The target is the ethyl tert-butyl ether degradation protein EthD from Mycobacteriales.

Target sequence: MKSVVVLYGEPTNREEFDAHYVSTHVPLASKLPGLKEYTYGRCADASGAPAPYYYLARLVFDTAQKRTEALGSPEMAAAGADVATFASGGATILLVDDEFAGL

Starting binder: SKRIEFLIKKGWLSEENVELYEEMMEEIYEVAKMAKKKVLFNLTIFKYAGRGLAISPEFLEYLRKDFEERVKSQ

All structures and binding outcomes here are computed predictions, not measurements.

Trial 1. Binder Val39, in helix 3, rests against target Leu71 and Gly72. What does Val39Asn do to the strength of the complex?

Prediction: Weakens it, so the starting binder remains the parent, the best design so far. Asn39 still meets Leu71 and hydrogen-bonds to the target backbone at Thr68 and Gly72. Those bonds may not repay the cost of stripping water from a polar amide.

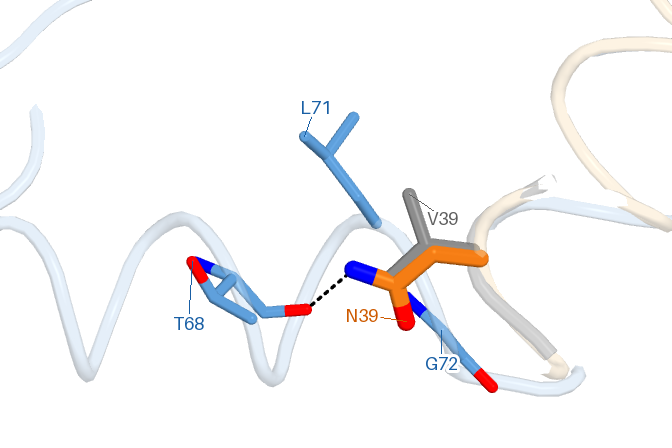
Val39Asn near target Thr68, Leu71 and Gly72, with the old side chain gray, the new one orange and target residues blue. Only one of the repeated predictions is pictured each time, with dashes for its possible hydrogen bonds; some don't hold up in repeat predictions, and the text doesn't count them.

Trial 2. In helix 3, Lys38 touches target Gly72, while Asn42 hydrogen-bonds to the backbone of target Leu71 and Ser73 and contacts Met76 and Ala77. Loop residue Leu53 grazes target Ala84. Which way does Lys38His + Asn42Gln + Leu53Trp shift affinity?

Prediction: Sharply downward, with no reliable placement of the binder. Glutamine's extra length may misalign the hydrogen bonds, though any of the substitutions could contribute.

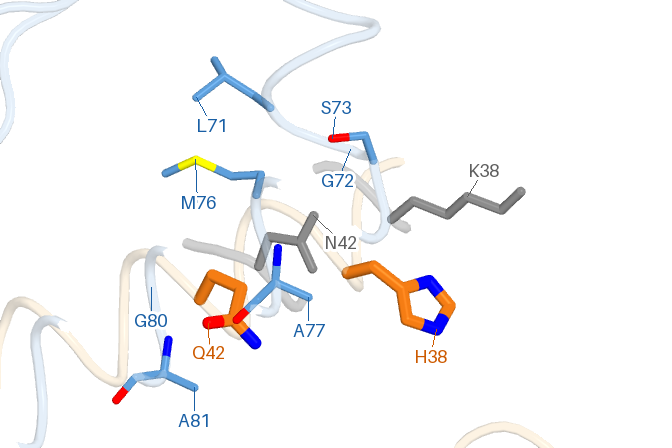
Asn42Gln and Lys38His near target Leu71, Gly72, Ser73, Met76 and Ala77.

Trial 3. Phe46, in helix 3, nestles among target Val6, Gly80, Val83, Ala91, Thr92 and Ile93. Is Phe46Ile a stronger or weaker binder than the parent?

Prediction: Weaker, and its docking is uncertain. A shorter, branched side chain probably cannot fill this hydrophobic pocket as the ring does.

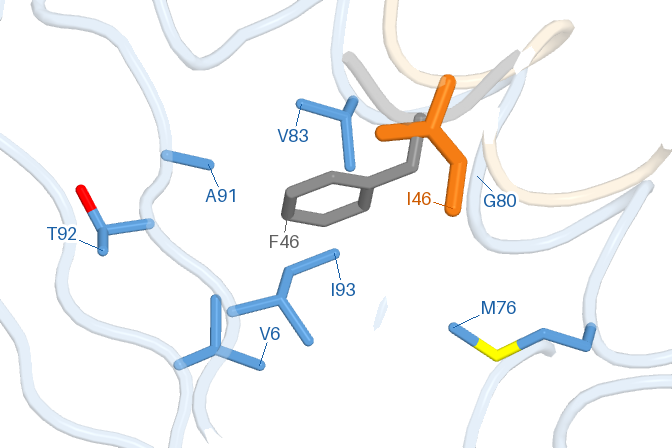
Phe46Ile with target Val6, Gly80, Val83, Ala91 and Ile93.

Trial 4. Binder Val39 and Asn42 meet the target around Leu71, and loop residue Ala54 brushes target Ala84. Does Val39His + Asn42His + Ala54Leu affect binding?

Prediction: It seems to: binding weakens greatly, and no dependable complex emerges. The histidine rings may crowd the target backbone and disrupt the bonds Asn42 made, but their effects are not separated.

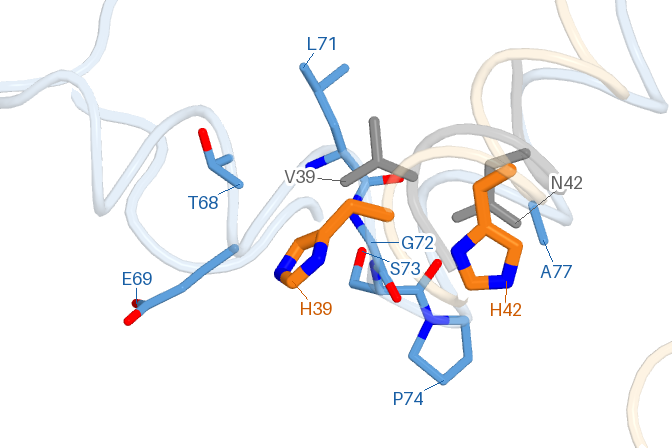
Asn42His and Val39His near target Leu71, Gly72 and Ser73.

Trial 5. Phe46 fills the target pocket, Ala49 in helix 3 lies against target Ala81 and Ala84, and loop residue Ile55 touches Ala81. What does Phe46Leu + Ala49Phe + Ile55Val do to the complex?

Prediction: Weakens it severely, leaving the binding mode unresolved. Together the substitutions plausibly underfill the pocket and add bulk where the helices run close.

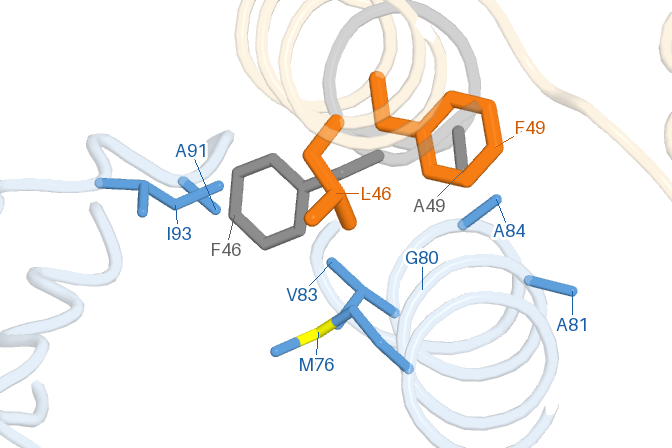
Phe46Leu and Ala49Phe with target Gly80, Ala81, Val83 and Ala84.

Trial 6. Arg64, in binder helix 4, contacts target Pro74. In which direction does Arg64Trp move affinity?

Prediction: Downward, with no trustworthy docking. A rigid indole may fit this edge poorly, though the contacts do not establish a cause.

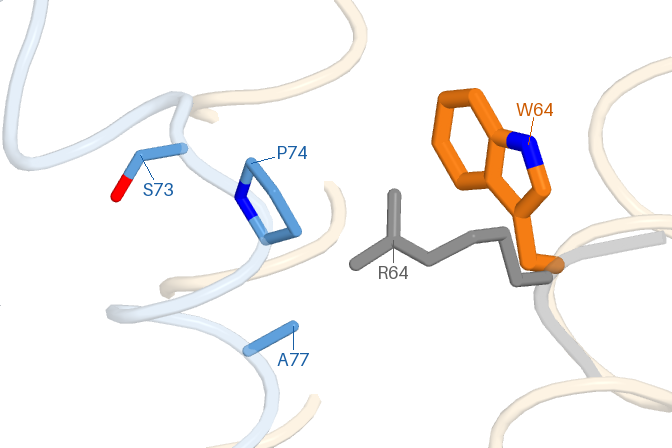
Arg64Trp near target Ser73, Pro74 and Ala77.

Trial 7. Lys38 touches target Gly72, and Ala49 touches target Ala81 and Ala84. Gly50, also in helix 3, only skims target Val83, Ala87, Gly90 and Ala91. Does Lys38Thr + Ala49Val + Gly50Phe bind more or less strongly than the parent?

Prediction: Far less strongly, and the binder cannot be placed with confidence. Added bulk at 49 and 50 may prop the helix away from the target, although Lys38Thr could also matter.

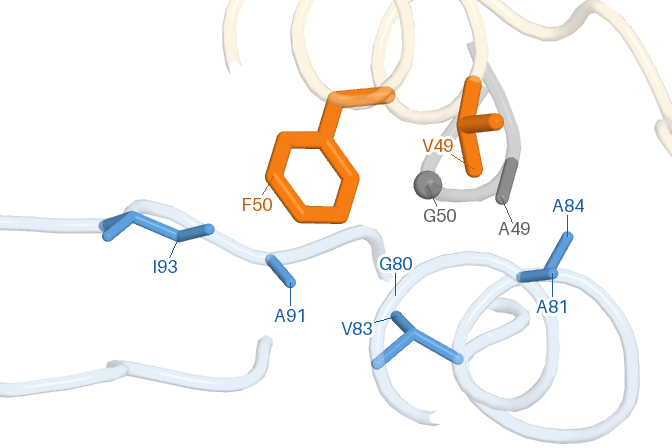
Gly50Phe and Ala49Val with target Ala81, Val83, Ala84 and Ala91.

Trial 8. Binder Gly50 has no side chain to offer nearby target Val83 and Ala91. Does Gly50Ala affect binding?

Prediction: It seems to: binding improves, and this variant becomes the parent. The new methyl group sits against Ala91. It probably fills a small gap, and alanine also favors a helix more than glycine does.

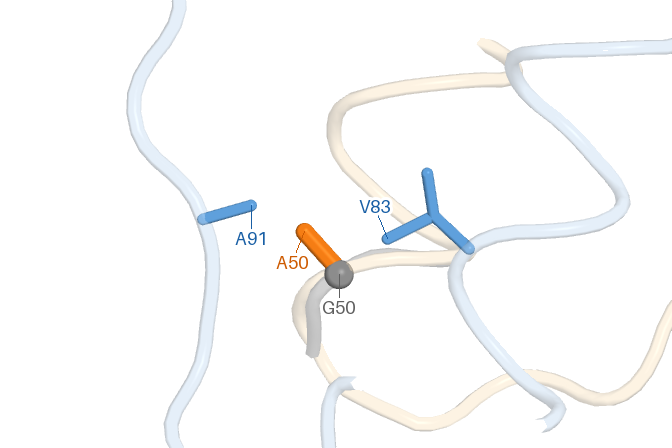
Gly50Ala with target Val83 and Ala91.

Trial 9. Val39 contacts target Leu71 and Gly72, Ile45 in helix 3 contacts target Ala81, and Leu53 grazes target Ala84. What does Val39Ala + Ile45Leu + Leu53Ile do to the strength of the complex?

Prediction: Weakens it. Ala39 keeps only Leu71, Leu45 has no stable contact, and Ile53 still grazes Ala84. Binder Lys36 and Leu43 pick up target Thr68 and Leu71 respectively, but Phe46 loses Thr92 and Ala49 loses Ala81. The helix may have shifted into a poorer fit.

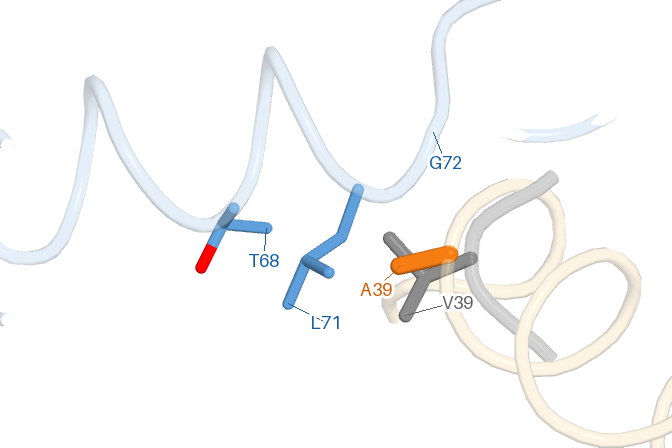
Val39Ala with target Thr68, Leu71 and Gly72.

Trial 10. Val39 adjoins target Leu71 and Gly72, Leu43 in helix 3 meets target Ile93, and Leu60 in helix 4 meets target Ala77. Which way does Val39Phe + Leu43Val + Leu60Phe shift affinity?

Prediction: Steeply downward, with no credible bound arrangement. All the side chains remain hydrophobic, so mismatched size and shape are the likelier problem.

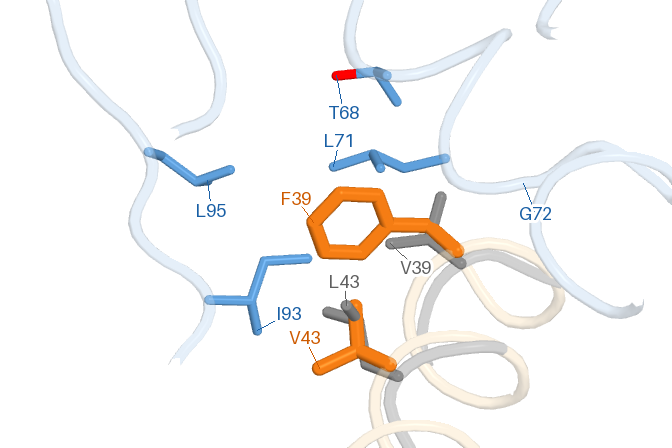
Val39Phe and Leu43Val near target Leu71, Gly72 and Ile93.

Trial 11. Binder Ala49 faces the target helix at Ala81 and Ala84. Is Ala49Trp a stronger or weaker binder than the parent?

Prediction: Much weaker, and its position on the target is uncertain. Tryptophan probably cannot fit between the helices, in keeping with the earlier variants carrying Phe or Val here.

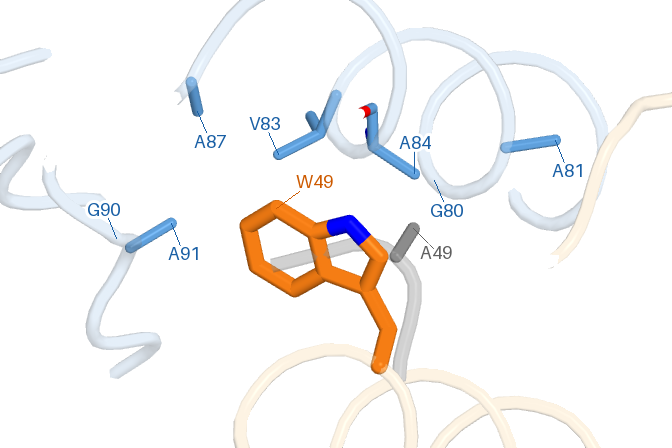
Ala49Trp with target Gly80, Ala81, Val83 and Ala84.

Trial 12. Ala35, in the loop before binder helix 3, makes no lasting target contact. Does Ala35Pro affect binding?

Prediction: It seems to: binding improves greatly, giving a new parent. Pro35 makes no lasting contact either, and Val39 loses target Gly72, so contacts do not explain the gain. Proline may stiffen the loop and help position the helix.

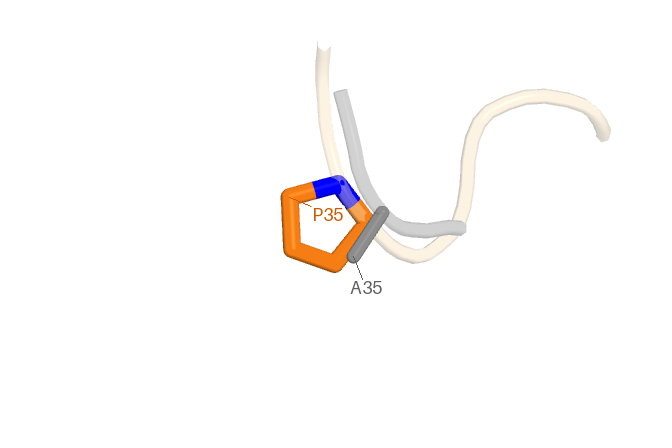
Ala35Pro, with no target residue close enough to draw.

Trial 13. Thr44 lies in binder helix 3 without consistently touching the target. What does Thr44Ala do to the strength of the complex?

Prediction: Nothing notable, and the parent is kept. Ala44 also stays off the interface, which probably explains the tolerance.

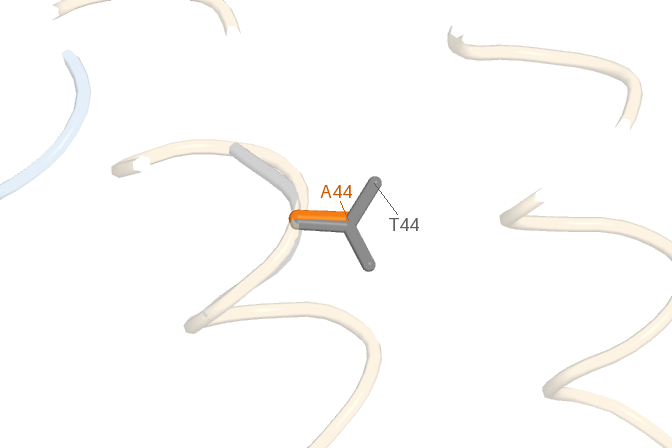
Thr44Ala, with no target residue near enough to show.

Trial 14. Asn42 bonds to the backbone of target Leu71 and Ser73, Ile45 contacts target Ala81, and Ala54 brushes target Ala84. Where does Asn42Leu + Ile45Tyr + Ala54Val send affinity?

Prediction: Far downward, with no convincing docking. Leucine's side chain cannot form hydrogen bonds and tyrosine may crowd Ala81, but neither is tested alone.

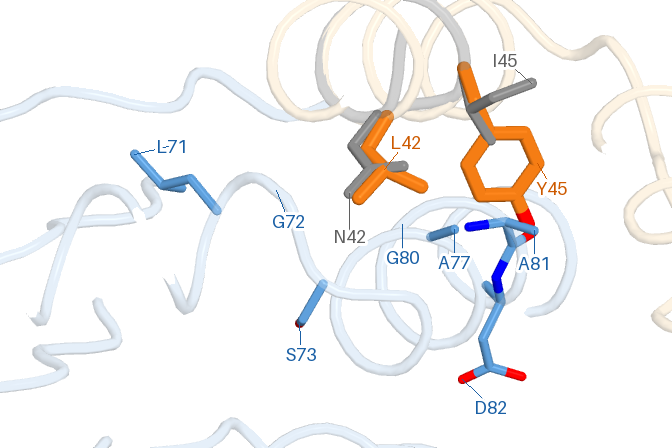
Asn42Leu and Ile45Tyr, laid onto the parent's pose, near target Leu71, Ser73 and Ala81.

Trial 15. Ala49 lies against target Ala81 and Ala84, Ala54 skims Ala84, and Arg64 no longer has a persistent target contact. Is Ala49Ser + Ala54Pro + Arg64Ala stronger or weaker than the parent?

Prediction: Stronger, and all three substitutions carry forward. Ser49 still touches Ala81 and hydrogen-bonds to the target backbone at Gly80, Ala81 and Ala84. Pro54 still skims Ala84, and Ala64 stays clear. A small hydroxyl may suit the narrow gap, and proline may steady the loop, but the credit cannot be divided.

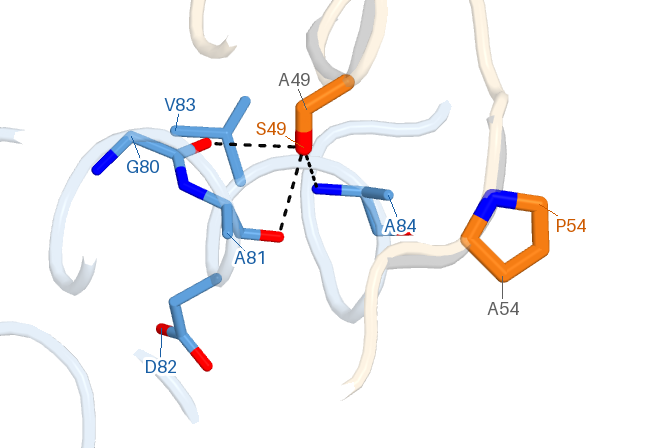
Ala49Ser and Ala54Pro with target Gly80, Ala81 and Ala84.

Trial 16. Lys38 touches target Gly72, Asn42 bonds to the target backbone at Leu71 and Ser73, and Leu43 meets target Ile93. Does Lys38Met + Asn42Pro + Leu43Gln affect binding?

Prediction: It seems to: binding weakens drastically, and no reliable complex is found. Proline removes the bonding amide and may distort helix 3, while glutamine puts a polar group beside Ile93.

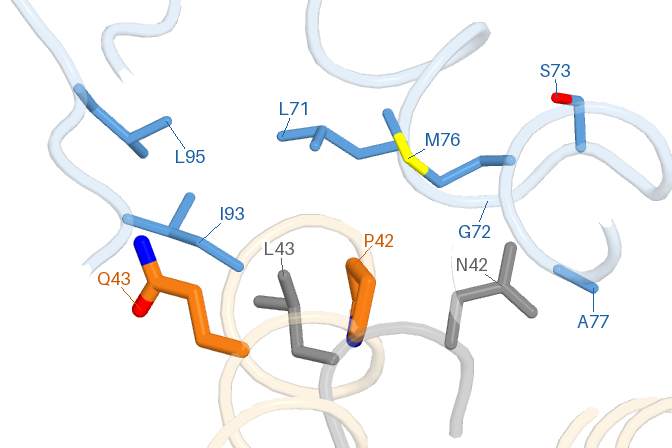
Asn42Pro and Leu43Gln near target Leu71, Ser73 and Ile93.

The best design comes from trial 15 and carries Ala35Pro + Ala49Ser + Gly50Ala + Ala54Pro + Arg64Ala. It is predicted to bind far better than the starting binder, with a confidently modelled interface.

Final binder: SKRIEFLIKKGWLSEENVELYEEMMEEIYEVAKMPKKKVLFNLTIFKYSARGLPISPEFLEYLAKDFEERVKSQ

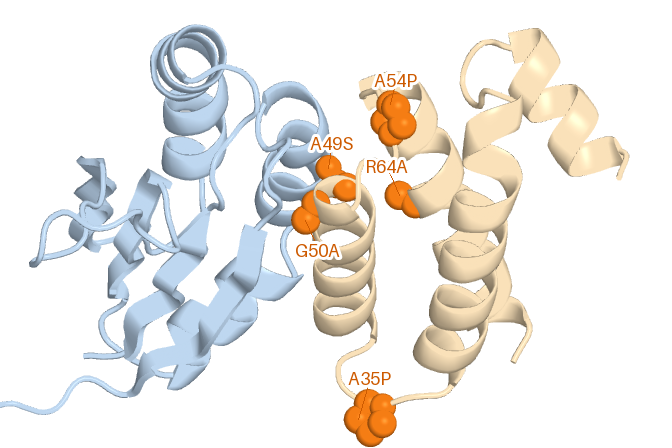
The final complex, with the target pale blue, the binder pale orange and the changed side chains as orange spheres.

For this target, the predictions favor a closely fitted helix 3, with aromatic Phe46 in the pocket around target Val6, Val83 and Ile93, and Asn42 bonded to the backbone of target Leu71 and Ser73. Every variant replacing Asn42 fares far worse, though each has other substitutions too. The best design keeps aliphatic support from Val39, Leu43, Ile45, Ile55 and Leu60, against target Leu71, Ile93, Ala81 and Ala77.

The predictions also favor small residues at binder positions 49 and 50, with serine reaching the target backbone and alanine meeting target Ala91, and proline at 35, away from the interface. They argue against bulk at 49 and probably 50, a smaller side chain at 46, asparagine at 39 and tryptophan at 64.